Designing a minibinder for a Bacillota glycosyl transferase

This site on a Bacillota glycosyl transferase poses a problem of mixed chemistry. Its largely helical surface puts acidic and basic side chains beside aromatic and aliphatic ones, so a binder must cover nonpolar patches without stranding charges. All structures and outcomes here are computational predictions, and none has been measured in an experiment.

Target sequence: MLNKNINIKVILLQLKMFYRTQRDLATAINKTVDAYWNDEIEEKQLVKTIRALHKNNPNKLLKEEKFTTVIQQHCGKRRLEVVKRILDINW

Starting binder, 93 residues: MRSREEREREKEEARRRIAELLRARPSLFKEVGGRRRISEELLEEMTRELEEFFRGHEREFEIAKRRLLRARGNPAFFELFLVFWDSQIDKVD

Co-folded model of the target and the binder:
Amino acid sequence: MLNKNINIKVILLQLKMFYRTQRDLATAINKTVDAYWNDEIEEKQLVKTIRALHKNNPNKLLKEEKFTTVIQQHCGKRRLEVVKRILDINW
Amino acid sequence: MRSREEREREKEEARRRIAELLRARPSLFKEVGGRRRISEELLEEMTRELEEFFRGHEREFEIAKRRLLRARGNPAFFELFLVFWDSQIDKVD
């Protein structure tokens, strides 16, 4: 219980909300989704963090309502399946 | 011990089940006491399906079970749970 809360704080402290490049944004998304898959964070924190990453990085995740090529290449289909459902993207 | 053929059949069945649940999900949540949730029958059925799929993988089963419980009254979490289950199909042999 305590170790899970410590891991959540470490993950949050290491994540910026603004990233210069699509690749750096993709890395932050991967860290977040992988933490959820590894049972280090739960759905509420996953949703909150993914929404914040999208909000604070306009025009890096999507182009014309589709994931950019850089995001697709670096995140992969399985992680992006999670992201699209959180952001309600028809991808 | 399950054969390779039996395990591949189980994976295919899980994929079909997940797709069915994703398509049906708007209709799975009903008003119970002023809150929207899936039925107890569906929850019990899905719990049994998870136990069978994750047989021999108790950690993964417990994670899936807890996620399903959190999802029973939350359609968005239910989608996330189904995507999670799908992600486990090729990882759990």

Each candidate adds mutations to the reference, the best design so far, and is compared with it. At the outset, binder helix 3 faces the target's Tyr36 and acidic Asp39, Glu42 and Glu43, while helix 4 reaches target residues including Trp37, Arg78, Arg85 and Ile86.

1. What does p.Arg67Trp do in helix 3? It is expected to reduce affinity sharply. The binder's Arg67 lies against target Tyr36, hydrogen-bonds to its backbone and forms a salt bridge with Asp39. With tryptophan, no reliable complex emerges, perhaps because the bulky, rigid indole fits this polar spot poorly.

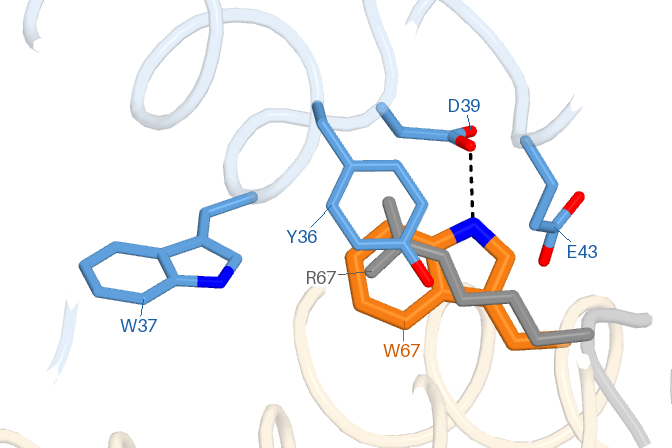
The p.Arg67Trp mutation near target Tyr36, Trp37, Asp39 and Glu43, with the old side chain gray, the new one orange and target residues blue. Throughout, dashed lines are the polar contacts of just the one model drawn; a bond that most other predictions lack is treated as absent in the text.

2. How does p.Glu52Arg/p.Phe77Trp fare? Predicted affinity is essentially unchanged, and the reference stays. Binder position 52, in helix 2, makes no lasting target contact with either charge. In helix 4, Trp77 keeps phenylalanine's contact with target Glu43 and adds Lys44, suggesting room for a larger ring.

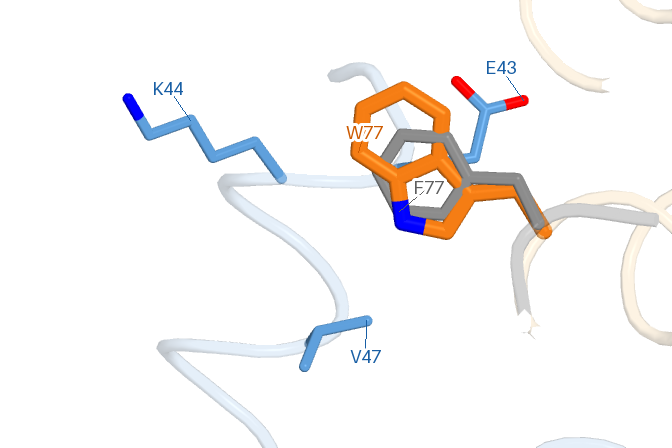
The p.Phe77Trp mutation beside target Glu43, Lys44 and Val47.

3. What follows from p.Lys91Tyr, at the end of helix 4? There is no appreciable predicted gain or loss, so it is not kept. The binder's Lys91 has no stable partner, whereas tyrosine rests on target Arg78 and hydrogen-bonds to it. An added contact need not improve a design.

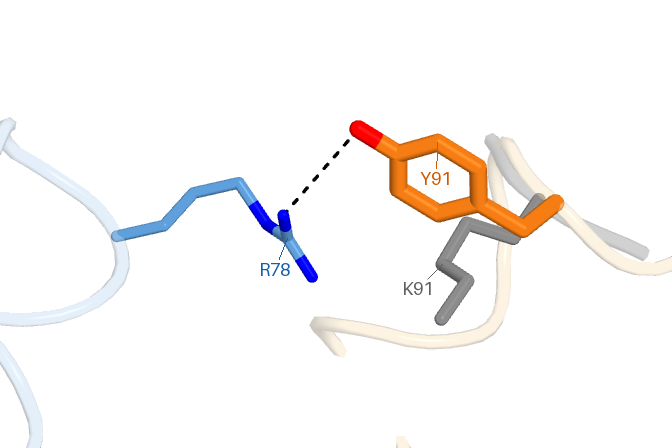
The p.Lys91Tyr mutation beside target Arg78.

4. Does p.Ile63Leu/p.Leu80Val change the picture? The pair is expected to reduce affinity. In binder helix 3, Leu63 only grazes target Asp39, which isoleucine packs against. In helix 4, the shorter Val80 keeps target Ile86 but trades Glu43 for Tyr36 and Leu46. Shape may matter even among similar hydrophobic residues, though either mutation could be responsible.

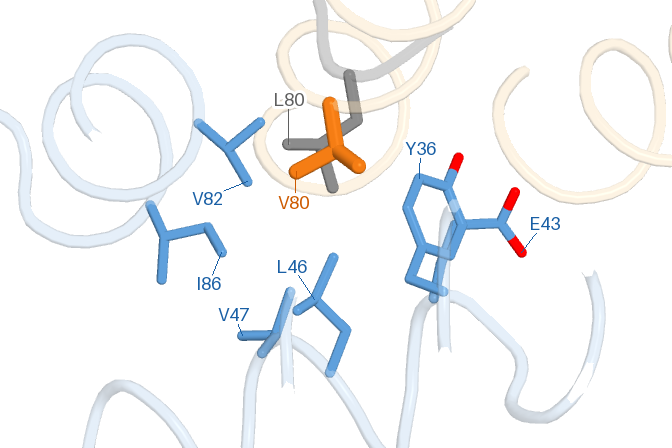
The p.Leu80Val mutation among target Tyr36, Glu43, Leu46, Val47, Val82 and Ile86.

5. What about p.Leu22Trp/p.Phe77Arg/p.Glu79Trp? The result is a large predicted loss, with no dependable binding mode. In the reference, Leu22 of helix 1 brushes target Arg85, Phe77 lies on target Glu43, and Glu79 pairs with Arg85. Removing that salt bridge, replacing a ring with a charge and adding bulk could each contribute.

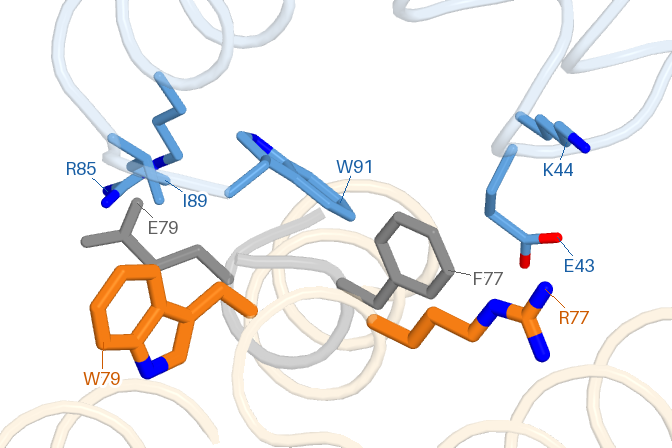
The p.Glu79Trp and p.Phe77Arg mutations near target Glu43, Lys44, Arg85, Ile89 and Trp91.

6. Where does p.Arg67His/p.Val83Arg lead? It is expected to enhance affinity and becomes the reference. The binder's His67 gives up the salt bridge to target Asp39 but stays against Tyr36, hydrogen-bonding to it and to the Tyr36 and Trp37 backbone. Binder Arg70 now pairs with Asp39. In helix 4, Arg83 keeps valine's contact with target Glu81, a plausible partner for a positive charge, and leaves Arg85. Neither mutation can be credited alone.

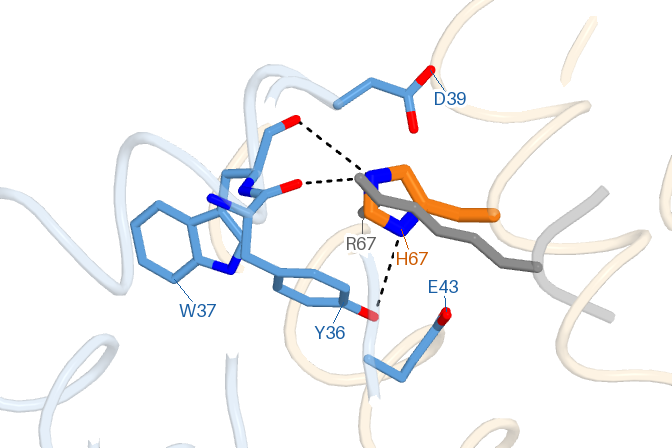
The p.Arg67His mutation near target Tyr36, Trp37, Asp39 and Glu43.

7. How does p.Arg66Met/p.Glu79Ser/p.Phe81Leu compare? A steep loss is predicted, and the model finds no convincing placement. The binder's Arg66 and Glu79 form salt bridges with target Asp39 and Arg85 in the reference, while its Phe81 only skims target Tyr36. Neutralizing both charges is a plausible cause.

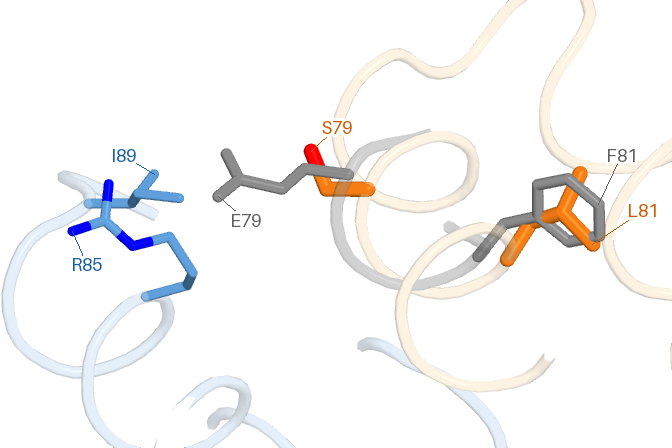
The p.Glu79Ser and p.Phe81Leu mutations, laid onto the earlier design's pose, near target Arg85 and Ile89.

8. What comes of p.Ser87Ile in helix 4? It brings a predicted gain and is carried forward. Serine packs against target Trp37, while isoleucine reaches both Trp37 and Arg78. A larger nonpolar group probably covers the indole and the arginine's carbon chain better. Elsewhere, binder Phe84 gains contact with target Tyr36, and binder His67 exchanges its hydrogen bonds to Tyr36 for one to Asp39.

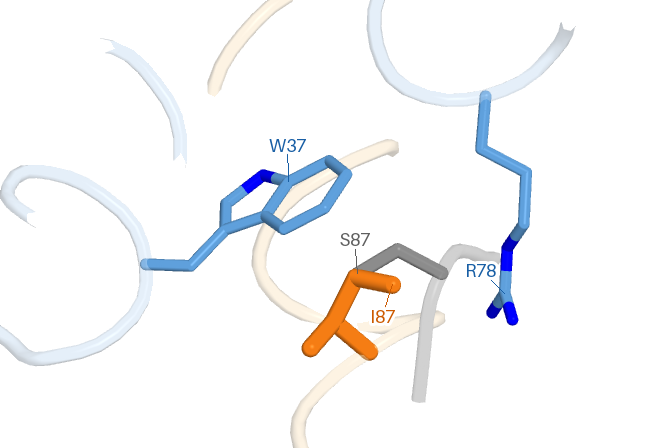
The p.Ser87Ile mutation beside target Trp37 and Arg78.

9. How does p.Lys91Tyr behave on this reference? Here it is expected to reduce affinity greatly. The binder's Lys91 now hydrogen-bonds to target Asn38 and the Trp37 backbone, whereas tyrosine scarcely reaches Trp37. The mutation that was neutral in candidate 3 probably costs more because lysine has acquired partners.

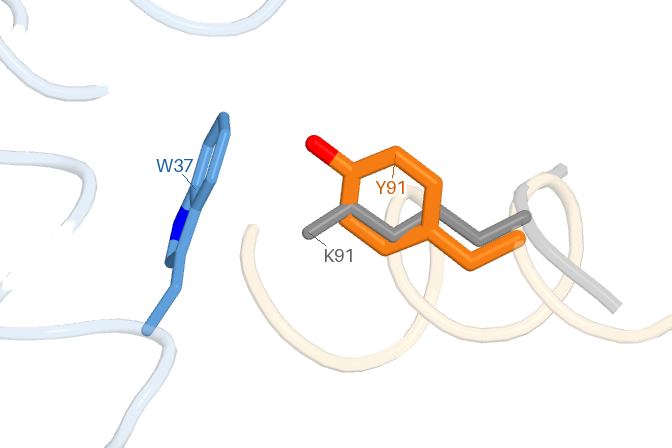
The p.Lys91Tyr mutation near target Trp37, with the old binder laid onto the new pose.

10. What is the effect of p.His67Arg/p.Phe77Tyr? The model predicts a large loss. Binder Arg67 replaces histidine's hydrogen bonds to target Asp39 and Glu43 with an Asp39 salt bridge and hydrogen bonds to Tyr36. Tyr77, like phenylalanine, rests on target Glu43. These reasonable contacts do not explain the loss, although binder Arg70, Arg83 and Phe84 each lose some packing.

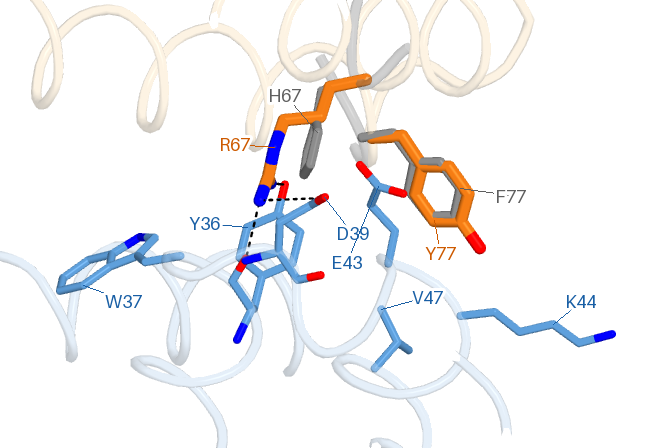
The p.His67Arg and p.Phe77Tyr mutations near target Tyr36, Trp37, Asp39, Glu43, Lys44 and Val47.

11. How does helix 4 respond to p.Phe77Ser/p.Leu80Phe/p.Lys91Leu? Affinity is expected to fall steeply, and no trustworthy complex forms in the model. Serine removes the ring lying on target Glu43, phenylalanine may crowd the space Leu80 fills among target Glu43, Leu46 and Ile86, and leucine cannot make the side-chain hydrogen bonds of binder Lys91. Their separate costs are unknown.

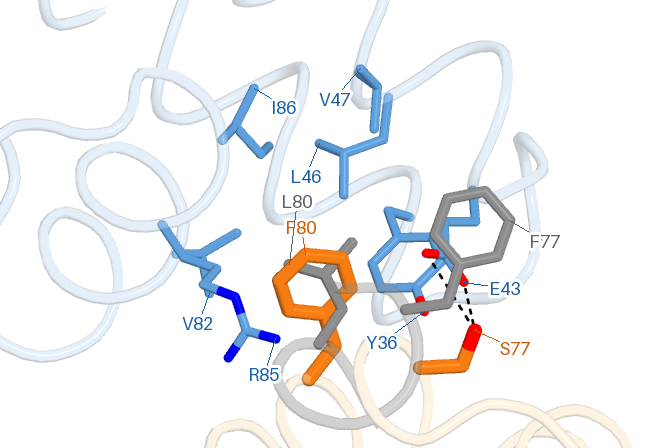
The p.Leu80Phe and p.Phe77Ser mutations among target Tyr36, Glu43, Leu46, Val47, Val82, Arg85 and Ile86.

12. And p.Arg83Ile/p.Phe84Trp, in the same helix? This pair gives a predicted loss. Binder Arg83 forms a salt bridge with target Glu81 and packs on Val82, while isoleucine makes only glancing contacts. Trp84 keeps target Trp37 and adds a hydrogen bond to its backbone, but loses phenylalanine's contact with Tyr36. The new bond apparently cannot offset what is given up.

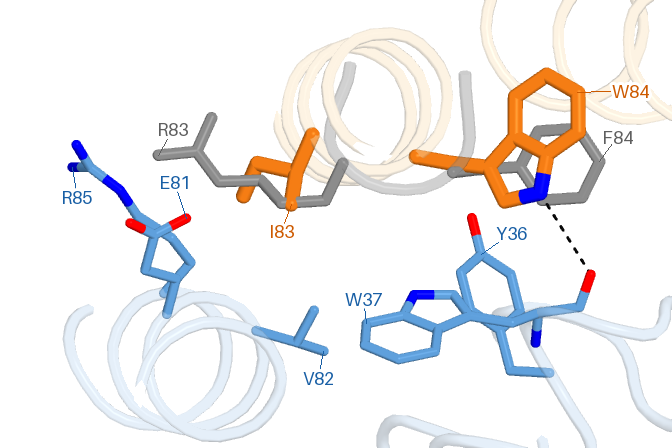
The p.Arg83Ile and p.Phe84Trp mutations near target Tyr36, Trp37, Glu81, Val82 and Arg85.

13. What happens with p.Ala76Asn in helix 4? It is expected to reduce affinity markedly. Neither side chain holds a target contact, so the cause is unclear and may be indirect. Elsewhere, binder His67 loses its hydrogen bond to target Asp39, and binder Leu80 leaves target Glu43.

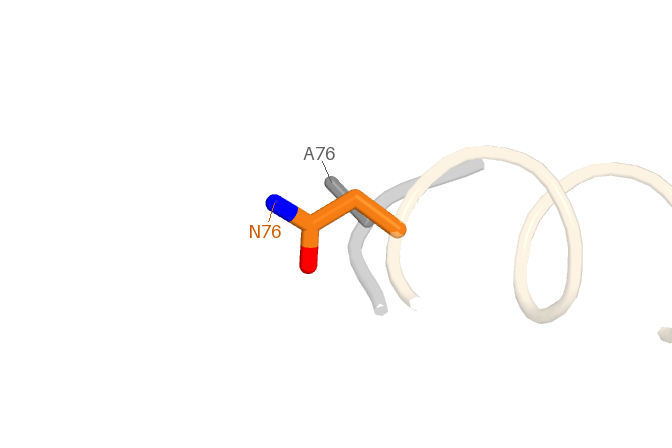
The p.Ala76Asn mutation, with no target residue close enough to draw.

14. What does p.His67Arg/p.Ala76Asn/p.Phe84Leu produce? The combination yields a predicted gain and becomes the reference. Binder Asn76, unlike alanine, packs against target Ile89 and Trp91 and hydrogen-bonds to the Asn90 backbone. Binder Glu79 and Leu80 also reach this loop. Leu84 keeps target Tyr36 and trades Trp37 for Val82, while Arg67 hydrogen-bonds to Tyr36 instead of Asp39 and Glu43. The smaller residue at 84 may let helix 4 settle toward the loop, which would explain why Asn76 now finds partners, but no candidate tests Leu84 alone.

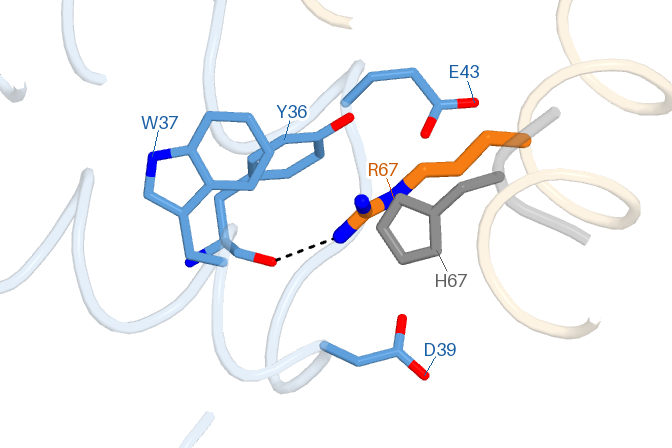
The p.His67Arg mutation near target Tyr36, Trp37, Asp39 and Glu43.

15. How does p.Phe77Met/p.Glu79Asp/p.Arg83Leu turn out? It is expected to reduce affinity severely, leaving no credible bound structure. In the reference, Phe77 spans target Glu43, Lys44, Val47 and Trp91, Glu79 touches target Ile89, and Arg83 lies along target Arg85. Methionine lacks the flat ring, and aspartate and leucine have less reach, so packing may suffer at any of these positions.

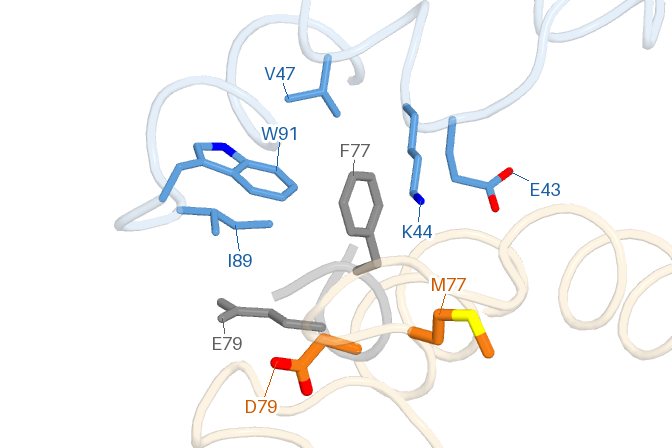
The p.Phe77Met and p.Glu79Asp mutations, laid onto the earlier design's pose, near target Glu43, Lys44, Val47, Ile89 and Trp91.

16. What results from p.Arg59His/p.Gln88Asp? A loss is predicted, and the binder shifts position. In helix 3, His59 drops arginine's faint contacts with target Asn38 and Asp39. In helix 4, Gln88 packs on target Trp37, whereas aspartate only brushes Arg85. Binder Arg67 also loses packing on target Tyr36. A short, charged side chain may be a poor neighbor for the indole, though the mutations are not separated.

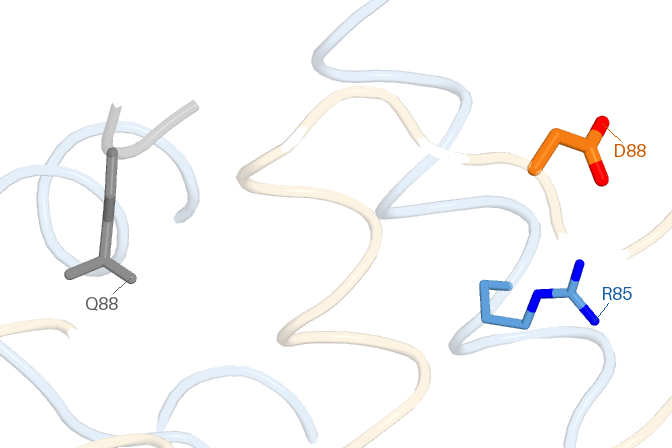
The p.Gln88Asp mutation near target Arg85, with the old binder laid onto the new pose.

The best design is candidate 14, which differs from the start by p.Ala76Asn/p.Val83Arg/p.Phe84Leu/p.Ser87Ile. Its interface is modelled with confidence, and it represents a large predicted gain over the starting binder.

Final sequence: MRSREEREREKEEARRRIAELLRARPSLFKEVGGRRRISEELLEEMTRELEEFFRGHEREFEIAKRRLLRARGNPNFFELFLRLWDIQIDKVD

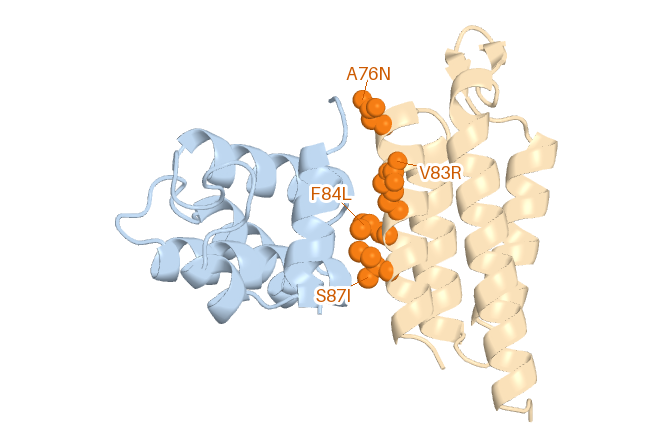
The whole final complex, with the target pale blue, the binder pale orange and side chains that differ from the start as orange spheres.

Along binder helix 3, the predictions favor Arg66 and Arg70 facing the target's acidic Asp39, Glu42 and Glu43, with Ile63 alongside. Position 67 suits arginine or histidine, which can both pack on and hydrogen-bond to target Tyr36, and the better choice depends on the other mutations.

Along helix 4, they favor an aromatic ring at 77, with phenylalanine the best supported, and aliphatic residues at 80, 84 and 87. These cover a target surface that includes Tyr36, Val47, Val82, Ile86, Ile89 and Trp91. Isoleucine at 87 is the only predicted gain isolated to one mutation. Longer polar residues line the interface: binder Glu79, Arg83, Gln88 and Lys91 pack against target Ile89, Arg85, Trp37 and Arg78 respectively, while binder Asp86 pairs with Arg85. Asparagine at 76 is favored only in the combination that brings it to the target's terminal loop.

The predictions argue against tryptophan at binder position 67, and against tyrosine at 91 where lysine already makes hydrogen bonds. More tentatively, since these mutations come in groups, they discourage removing the ring at 77, resizing Leu80, replacing Glu79 or exchanging Arg83 for a nonpolar residue.